The target is a NIPSNAP domain-containing protein from an unclassified Streptomyces.

Target sequence: MITCHLRYEIDPRQVSAFEEYVTGWIPIVNRLGGTHHGCFLPSEGANDIAYALFSFPSLAAYESYREAIRRDAEARGLWQLSEQTGCIRRFDRTFLRPVTGVTGARATA

Starting nanobody binder, numbered sequentially along the chain: QVQLQESGGGLVQAGGSLRLSCTYSGQINRFSKMGWFRQAPGKERETVATIFSLAGVTQYADAVKGRFTISRDNAKDTVYLEMNSLKPEDTAVYYCASLRLVGYYWSVYNWGQGTQVTVSS

Predicted complex (target, then binder):
Amino acid sequence: MITCHLRYEIDPRQVSAFEEYVTGWIPIVNRLGGTHHGCFLPSEGANDIAYALFSFPSLAAYESYREAIRRDAEARGLWQLSEQTGCIRRFDRTFLRPVTGVTGARATA
Amino acid sequence: QVQLQESGGGLVQAGGSLRLSCTYSGQINRFSKMGWFRQAPGKERETVATIFSLAGVTQYADAVKGRFTISRDNAKDTVYLEMNSLKPEDTAVYYCASLRLVGYYWSVYNWGQGTQVTVSS
């Protein structure tokens, strides 16, 4: 299991467009073999930093996902949204090893 | 709540054109899409086209790509489906819908009543 951590530097004037962008990735990640853990927008503090987290069974599964999104119509639409609005200024992608025994845990009420 | 009302269906010859309209009331907010779906007799309802609520980015089923155009007029609270080069296999009841993300997938929040499109050869 490998977890992808995305840190976005966004245009604070385009938070609504960015929110639509990151929300749209949730079903794409999940149908292409991943598990999306959530998206997090600026709240208190910096007004231009956002995060997303998702996991894949392996780096090989992540590579297959990257190839699949190049042909995916929904992914293409989200890239067009990003280009048209300029909502993402830059991002950093980091791959992490999740702690064993809590992998795939969901919030319980 | 979003209420949806379709119009513009009818009978048309193959190669012809129709424009469907969907007027909505209530707020179409962020995290949502609007879409057109269709259901032919004896088949399951399928996605035709969707449009994101904010940026207006569009997505199409392969069967309609290049022939159909989804668009939105925010001043009139209306979503359109412009259908060109119609084929008999496009015959169906067409539904407007609002979509929300539920868990990991887009789910229809509200359906319109539907409008019949019949394409004769």
């Amino acid at each position: 299991m490998i977890t992808c951590h995305l840190r976005y530097e966004i245009d604070p004037r385009q938070v609504s467009a960015f929110e639509e962008y990151v929300t749209g990735w949730i079903p794409i990640v999940n149908r292409l073999g991943g598990t999306h853990h959530g998206c997090f927008l600026p709240s208190e503090g910096a007004n231009d930093i956002a995060y997303a987290l998702f996991s894949f069974p392996s780096l090989a599964a992540y590579e297959s996902y990257r190839e699949a999104i190049r042909r995916d119509a929904e992914a293409r639409g989200l890239w067009q949204l990003s280009e048209q609005t300029g909502c993402i200024r830059r991002f950093d992608r980091t791959f992490l090893r999740p702690v064993t025994g809590v992998t795939g845990a969901r919030a319980t009420a | 709540q979003v209420q949806l009302q379709e119009s513009g269906g009818g009978l048309v010859q193959a190669g012809g054109s129709l424009r469907l309209s969907c007027t909505y009331s209530g707020q179409i907010n962020r995290f949502s899409k609007m879409g057109w779906f269709r259901q032919a007799p004896g088949k399951e309802r399928e996605t035709v086209a969707t449009i994101f609520s904010l940026a207006g980015v569009t997505q199409y089923a392969d069967a309609v790509k290049g022939r159909f155009t989804i668009s939105r007029d925010n001043a009139k609270d209306t979503v359109y489906l412009e259908m060109n080069s119609l084929k008999p296999e496009d015959t169906a009841v067409y539904y407007c819908a609002s979509l929300r993300l539920v868990g990991y997938y887009w789910s229809v929040y509200n359906w319109g009543q539907g409008t019949q499109v019949t394409v004769s050869s």

All structures and binding outcomes here were computed by a model, not measured.

## Mutant 1

The mutations were Phe31 to Ser, Phe52 to Asn and Tyr104 to Ile, and the binder's predicted hold on the target got looser. Each binding loop (CDR1, CDR2 and CDR3) lost an aromatic ring. Neither this mutant nor the starting design could be placed reliably on the target, so contacts could not explain the result.

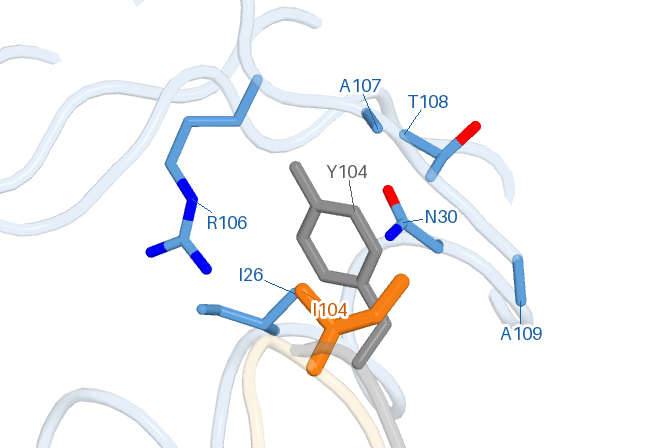
Tyr104 to Ile near target Ile26 and Asn30, with the old binder overlaid on the new pose (old side chain gray, new orange, target blue). These views use one predicted model apiece and draw its polar contacts as dashes; a bond that most other predictions lack is treated as absent in the text.

## Mutant 2

Judged against the starting design, the mutant with Arg30 to Leu and Phe52 to Tyr had a looser predicted hold. CDR1 lost a positive charge and CDR2 gained a hydroxyl, but the binding position remained uncertain.

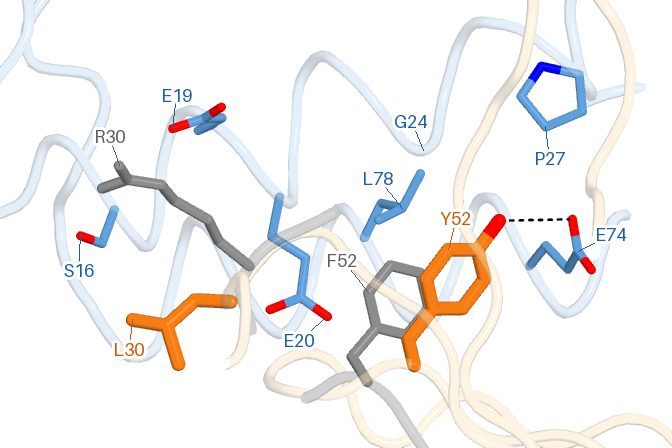
Phe52 to Tyr and Arg30 to Leu, with target Glu20, Gly24, Glu74 and Leu78.

## Mutant 3

Introducing Ser32 to Thr, Leu54 to Phe and Tyr104 to Thr was predicted to lower binding. Bulk went into CDR1 and CDR2 and came out of CDR3, with no dependable pose to interpret.

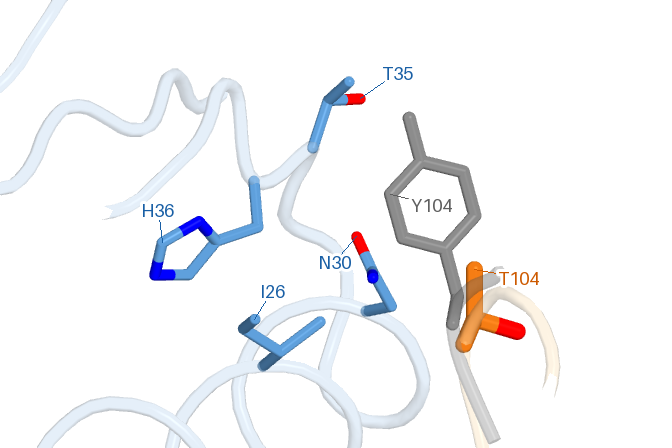
Tyr104 to Thr, with target Ile26, Asn30, Thr35 and His36.

## Mutant 4

This mutant combined Lys33 to His, Leu54 to Asn and Gln59 to Tyr, and its modelled grip was weaker. The hydrophobic side chain at 54 in CDR2 became polar, though the uncertain placement left the cause open.

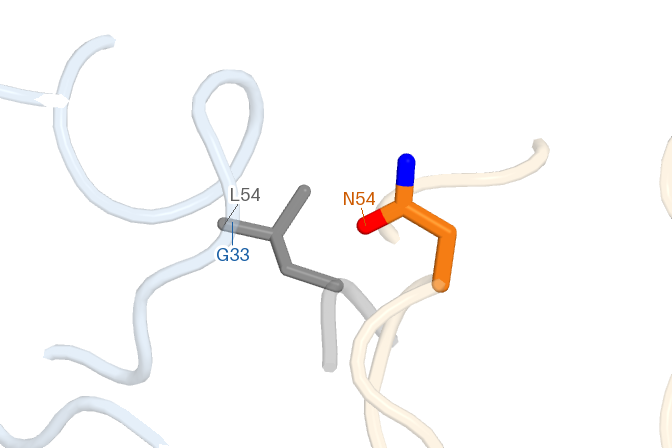
Leu54 to Asn near target Gly33, with the old binder overlaid on the new pose.

## Mutant 5

Compared with the starting design, Phe31 to Tyr gave a looser predicted hold. It added only a hydroxyl to CDR1, and no trustworthy contacts emerged.

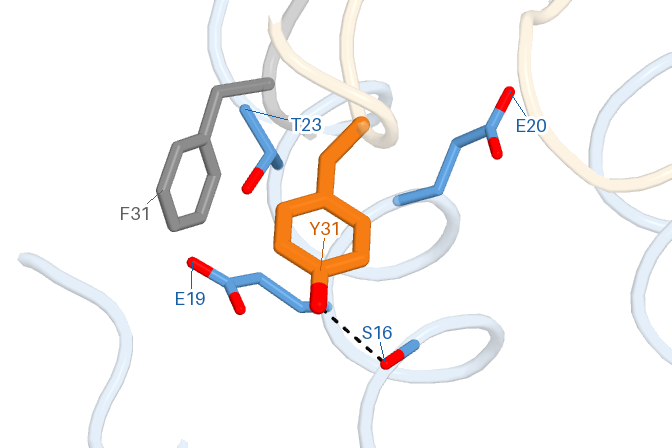
Phe31 to Tyr, with target Ser16, Glu19, Glu20 and Thr23.

## Mutant 6

Introducing Phe31 to Asp, Ser32 to Gly and Val57 to Asp lowered predicted binding. Hydrophobic groups in CDR1 and CDR2 became acids, which are costly to bury, but the model could not say where they sat.

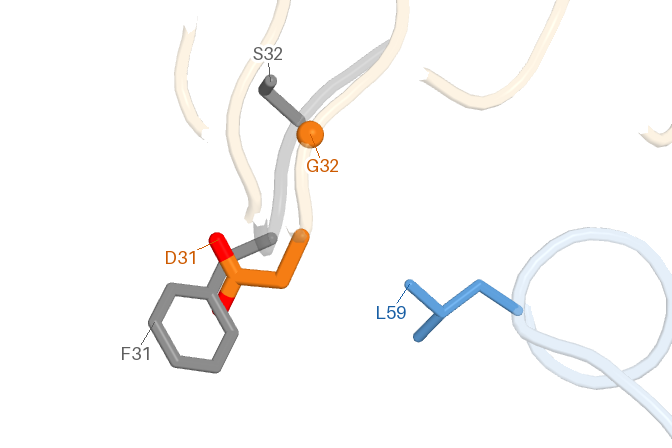
Phe31 to Asp and Ser32 to Gly near target Leu59, with the old binder overlaid on the new pose.

## Mutant 7

The changes were Leu54 to Met and Tyr104 to His, and the computed hold was looser. A more flexible chain in CDR2 and a smaller ring in CDR3 left the pose unresolved.

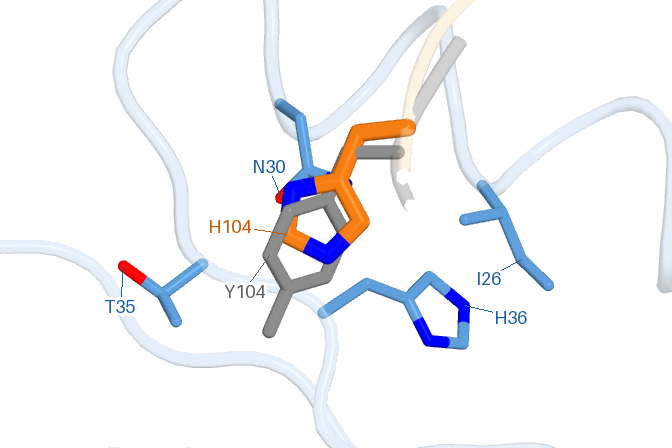
Tyr104 to His, with target Ile26, Asn30, Thr35 and His36.

## Mutant 8

Against the starting design, still the best so far, Arg30 to His, Phe52 to Ile and Tyr104 to Ile gave a weaker predicted grip. CDR2 and CDR3 traded rings for branched side chains, again without a credible interface.

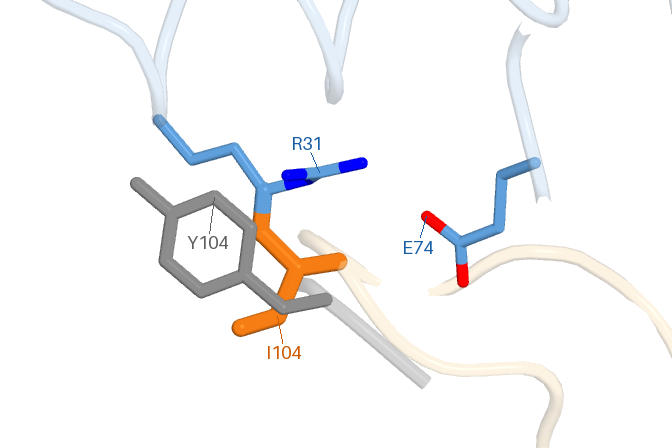
Tyr104 to Ile near target Arg31 and Glu74, with the old binder overlaid on the new pose.

## Mutant 9

Introducing Leu101 to Val and Tyr105 to Asp, both in CDR3, was predicted to raise binding greatly. The binder now took up a well-defined position, with Val101 nestled against Thr23, Ile26 and Pro27 on a target helix. Asp105 made no lasting contact.

A compact, branched side chain plausibly suited this largely nonpolar patch, although losing the bulky Tyr105 may also have helped. The pair was carried forward as the best design so far.

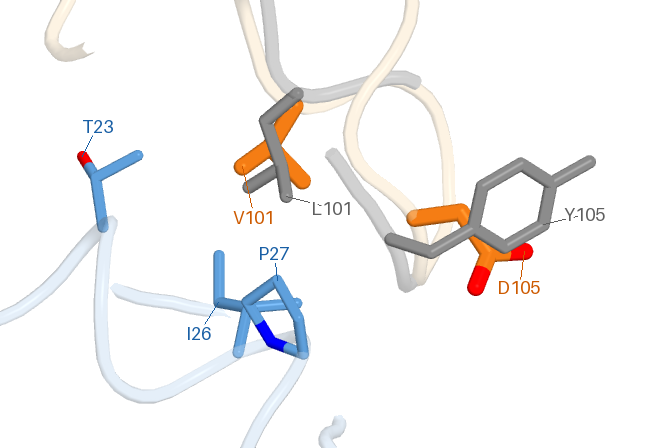
Leu101 to Val and Tyr105 to Asp, with target Thr23, Ile26 and Pro27.

## Mutant 10

The mutation was Val101 to His, and the predicted hold loosened. The binder shifted to a different pose, in which His101 lay against target Val15 and Ser16 instead of Thr23, Ile26 and Pro27. The larger, more polar ring probably fitted valine's spot poorly.

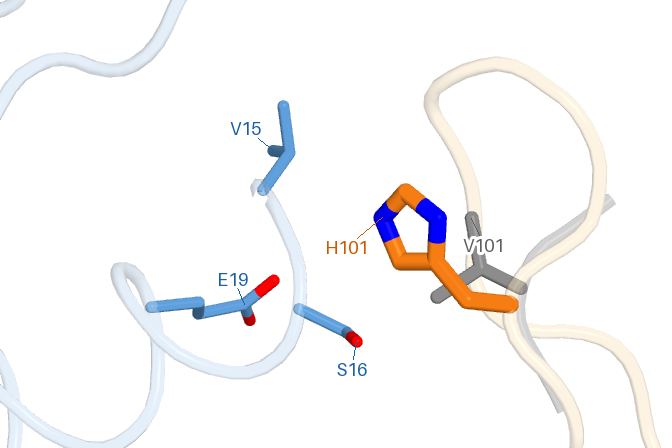
Val101 to His near target Val15, Ser16 and Glu19, with the old binder overlaid on the new pose.

## Mutant 11

Judged against the best design so far, the mutant with Gly103 to Trp and Tyr104 to Phe had a far looser predicted hold. In CDR3, Gly103 had only grazed target Ile26, while Tyr104 had rested on target Asn30 and His36 and hydrogen-bonded to the His36 backbone.

The mutant had no reliable pose. Phenylalanine lacks tyrosine's hydrogen-bonding hydroxyl, and tryptophan may have crowded the loop, so either could have been responsible.

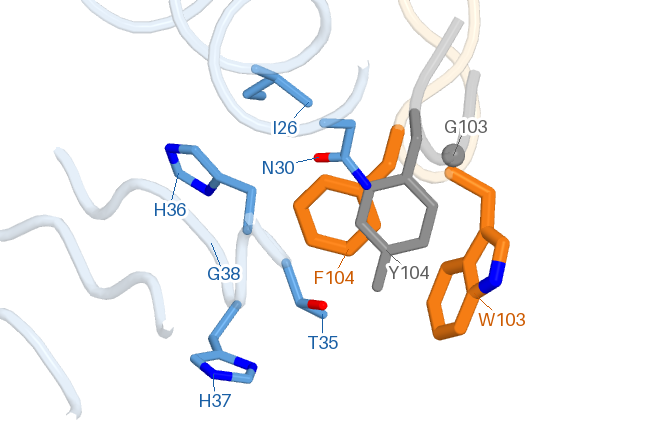
Gly103 to Trp and Tyr104 to Phe, overlaid on the earlier pose, with target Ile26, Asn30 and His36.

## Mutant 12

Introducing Phe52 to Ser, Leu54 to Gly and Val57 to Thr sharply lowered predicted binding. These CDR2 residues had covered a helical surface of the target. Phe52 had touched its Glu20, Gly24, Glu74 and Leu78, and Val57 its Glu74 and Gly77. Leu54 had met its Ser16, Ala17, Glu20 and Leu81, with a backbone hydrogen bond to Glu20.

With smaller or more polar replacements, the defined pose disappeared, probably because too much hydrophobic packing was lost at once.

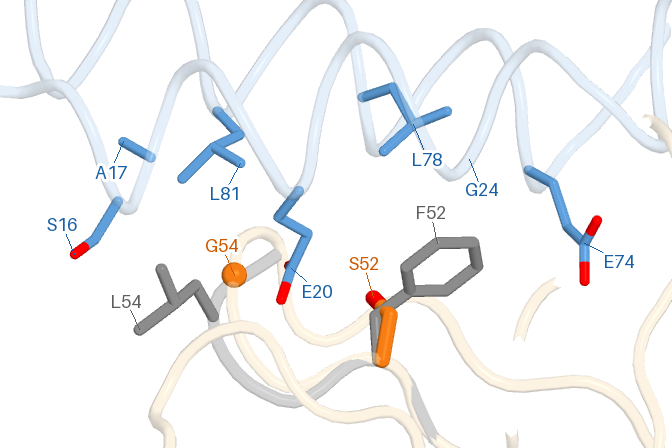
Phe52 to Ser and Leu54 to Gly, overlaid on the earlier pose, with target Ala17, Glu20, Leu78 and Leu81.

## Mutant 13

The mutations were Phe52 to Tyr, Leu54 to Val and Val57 to Ile, and the predicted hold tightened. Tyr52 kept target Glu20 and Leu78, gave up Gly24 and Glu74, and reached Leu81. The shorter Val54 let go of Leu81 but retained its other contacts, including the backbone bond. Ile57 moved off target Glu74 to lie on Gly77, Gln80 and Leu81, and the binder's Gln59 gained a hydrogen bond to the backbone of target Ala73.

Redistributing nonpolar bulk around target Leu81 may have improved the fit, though no single mutation could be credited. All three were carried forward.

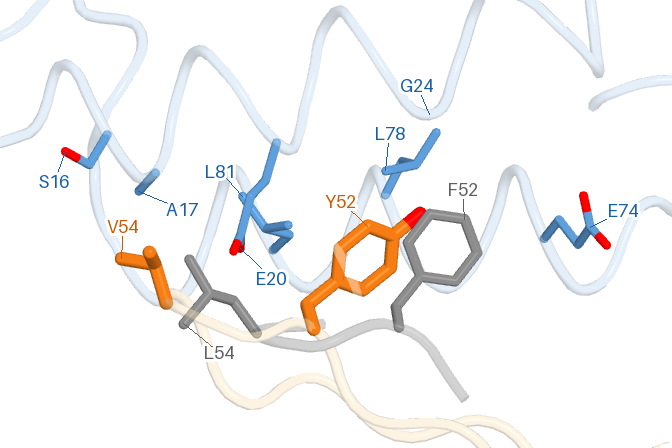
Phe52 to Tyr and Leu54 to Val, with target Ser16, Ala17, Glu20, Leu78 and Leu81.

## Mutant 14

Compared with the new best design so far, Ser32 to Asp with Asp105 to Ser gave a much weaker predicted grip. Ser32 in CDR1 had brushed target Glu20 and Thr23, and Asp105 had brushed target Pro27. The mutant could not be placed with confidence. An acid beside Glu20 may have been repelled, but the change at 105 could also have mattered.

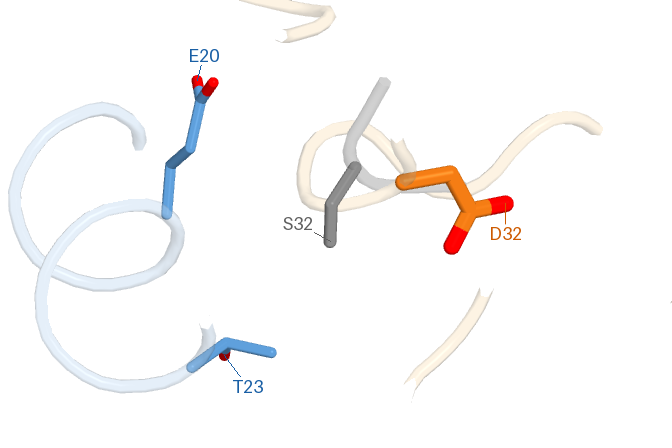
Ser32 to Asp, with target Glu20 and Thr23.

## Mutant 15

Introducing Val101 to Ser and Trp106 to Phe was predicted to lower binding steeply. Both CDR3 residues had pressed on target Pro27, with Val101 also covering Thr23 and Ile26. A small polar group and a smaller ring presumably offered this patch too little nonpolar surface, and the pose became uncertain.

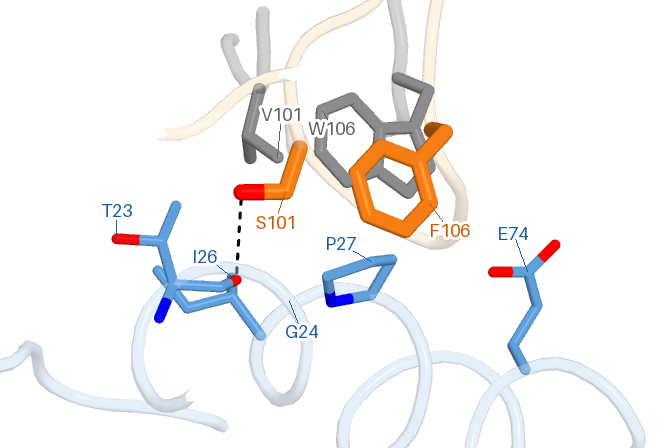
Val101 to Ser and Trp106 to Phe, with target Thr23, Ile26 and Pro27.

## Mutant 16

The change was Ser53 to Ile, and the modelled hold was tighter. This CDR2 position hydrogen-bonded to target Glu20 through its backbone both before and after, while the binder's Gln59 stopped packing against target Glu74. The contacts did not explain the gain, though a branched side chain might have steadied the loop. Ile53 joined the best design so far.

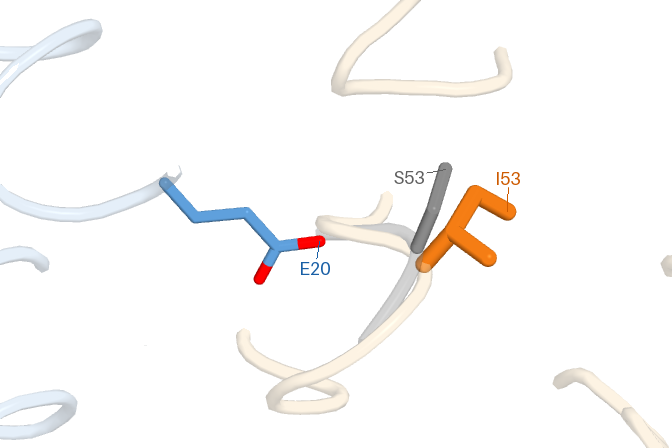
Ser53 to Ile, with target Glu20.

## Mutant 17

Judged against the best design so far, the Lys33 to Arg mutant had a far looser predicted hold. Lys33 in CDR1 had made no persistent contact with the target, yet this charge-preserving swap left no reliable pose. The effect may have been indirect, with arginine's broader tip disturbing nearby loops.

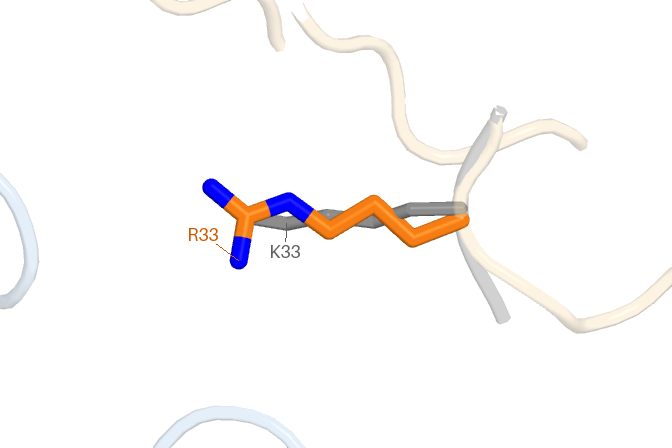
Lys33 to Arg, overlaid on the earlier pose, with no target residue close enough to draw.

## Mutant 18

Introducing Asn29 to Phe, Lys33 to Arg and Asp105 to Leu greatly lowered predicted binding. The two CDR1 positions had no steady target contact before or after, and Leu105 lost aspartate's light touch on target Pro27. These contacts explained little, but Arg33 had already been damaging alone.

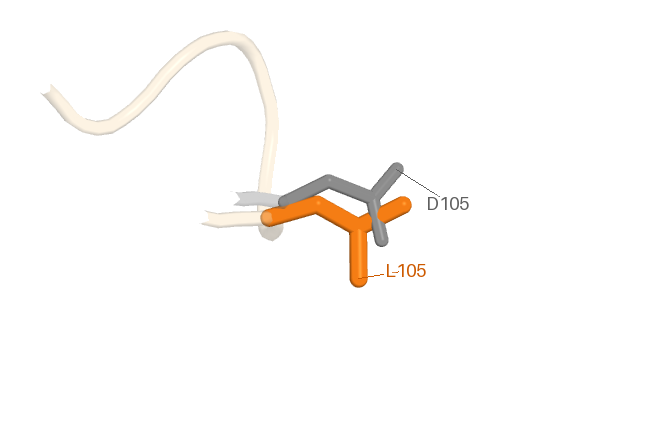
Asp105 to Leu, with the old binder overlaid on the new pose and no target residue close enough to draw.

## Mutant 19

The mutations were Lys33 to Arg, Gly103 to Asp and Asp105 to Leu, and the predicted hold was far looser. The glancing contacts of Gly103 with target Ile26 and Asp105 with target Pro27 gave way to an uncertain pose. An acid might sit poorly beside Ile26, but Arg33 alone could account for the loss.

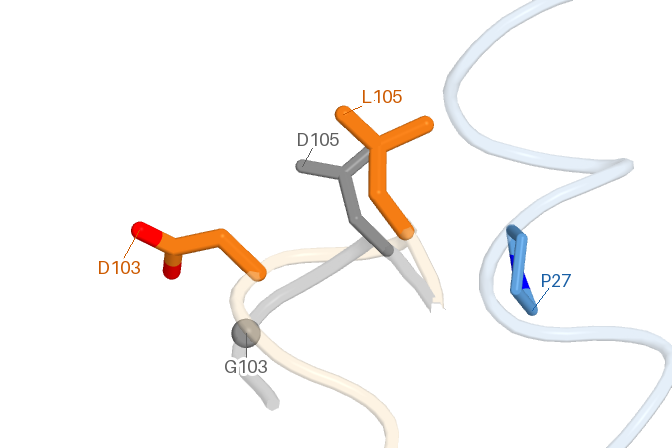
Gly103 to Asp and Asp105 to Leu, overlaid on the earlier pose, with target Pro27.

## What this target wants

The best design overall was mutant 16, which differed from the start by Tyr52, Ile53, Val54, Ile57, Val101 and Asp105. It had a confidently modelled interface and was predicted to bind far better than the starting nanobody.

Final sequence: QVQLQESGGGLVQAGGSLRLSCTYSGQINRFSKMGWFRQAPGKERETVATIYIVAGITQYADAVKGRFTISRDNAKDTVYLEMNSLKPEDTAVYYCASLRVVGYDWSVYNWGQGTQVTVSS

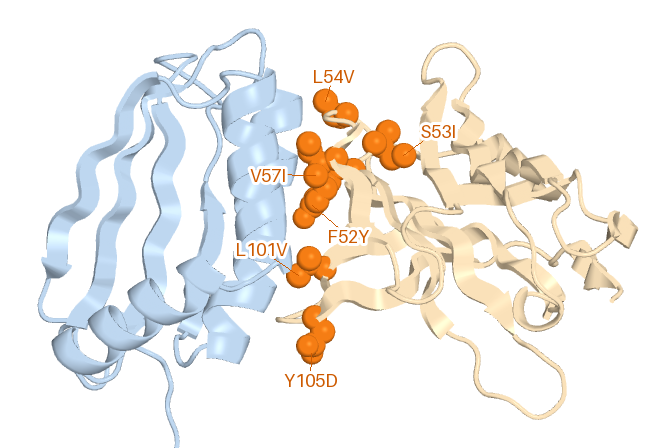
The final complex, with the target pale blue, the binder pale orange and side chains that differ from the start as orange spheres.

In CDR2, the predictions favored an aromatic ring at 52 against target Glu20, Leu78 and Leu81, with branched hydrophobic residues at 53, 54 and 57. Val54 sat against target Ser16, Ala17 and Glu20, and Ile57 against Gly77, Gln80 and Leu81. The backbones of Ile53, Val54 and Ala55 hydrogen-bonded to target Glu20, and Ala55 also touched Leu81.

In CDR3, they favored a compact nonpolar valine at 101 on target Thr23, Ile26 and Pro27, with Trp106 also on Pro27. Tyr104 supplied a ring against target Ile26, Asn30 and His36, plus a hydrogen bond to the His36 backbone. Asp105 arrived with Val101, so its own contribution stayed unknown.

The predictions argued against histidine at 101 and arginine at 33. Less directly, because the mutations came in groups, they also discouraged stripping hydrophobic bulk from CDR2, placing an acid at 32 near target Glu20, and replacing Gly103, Tyr104 or Trp106.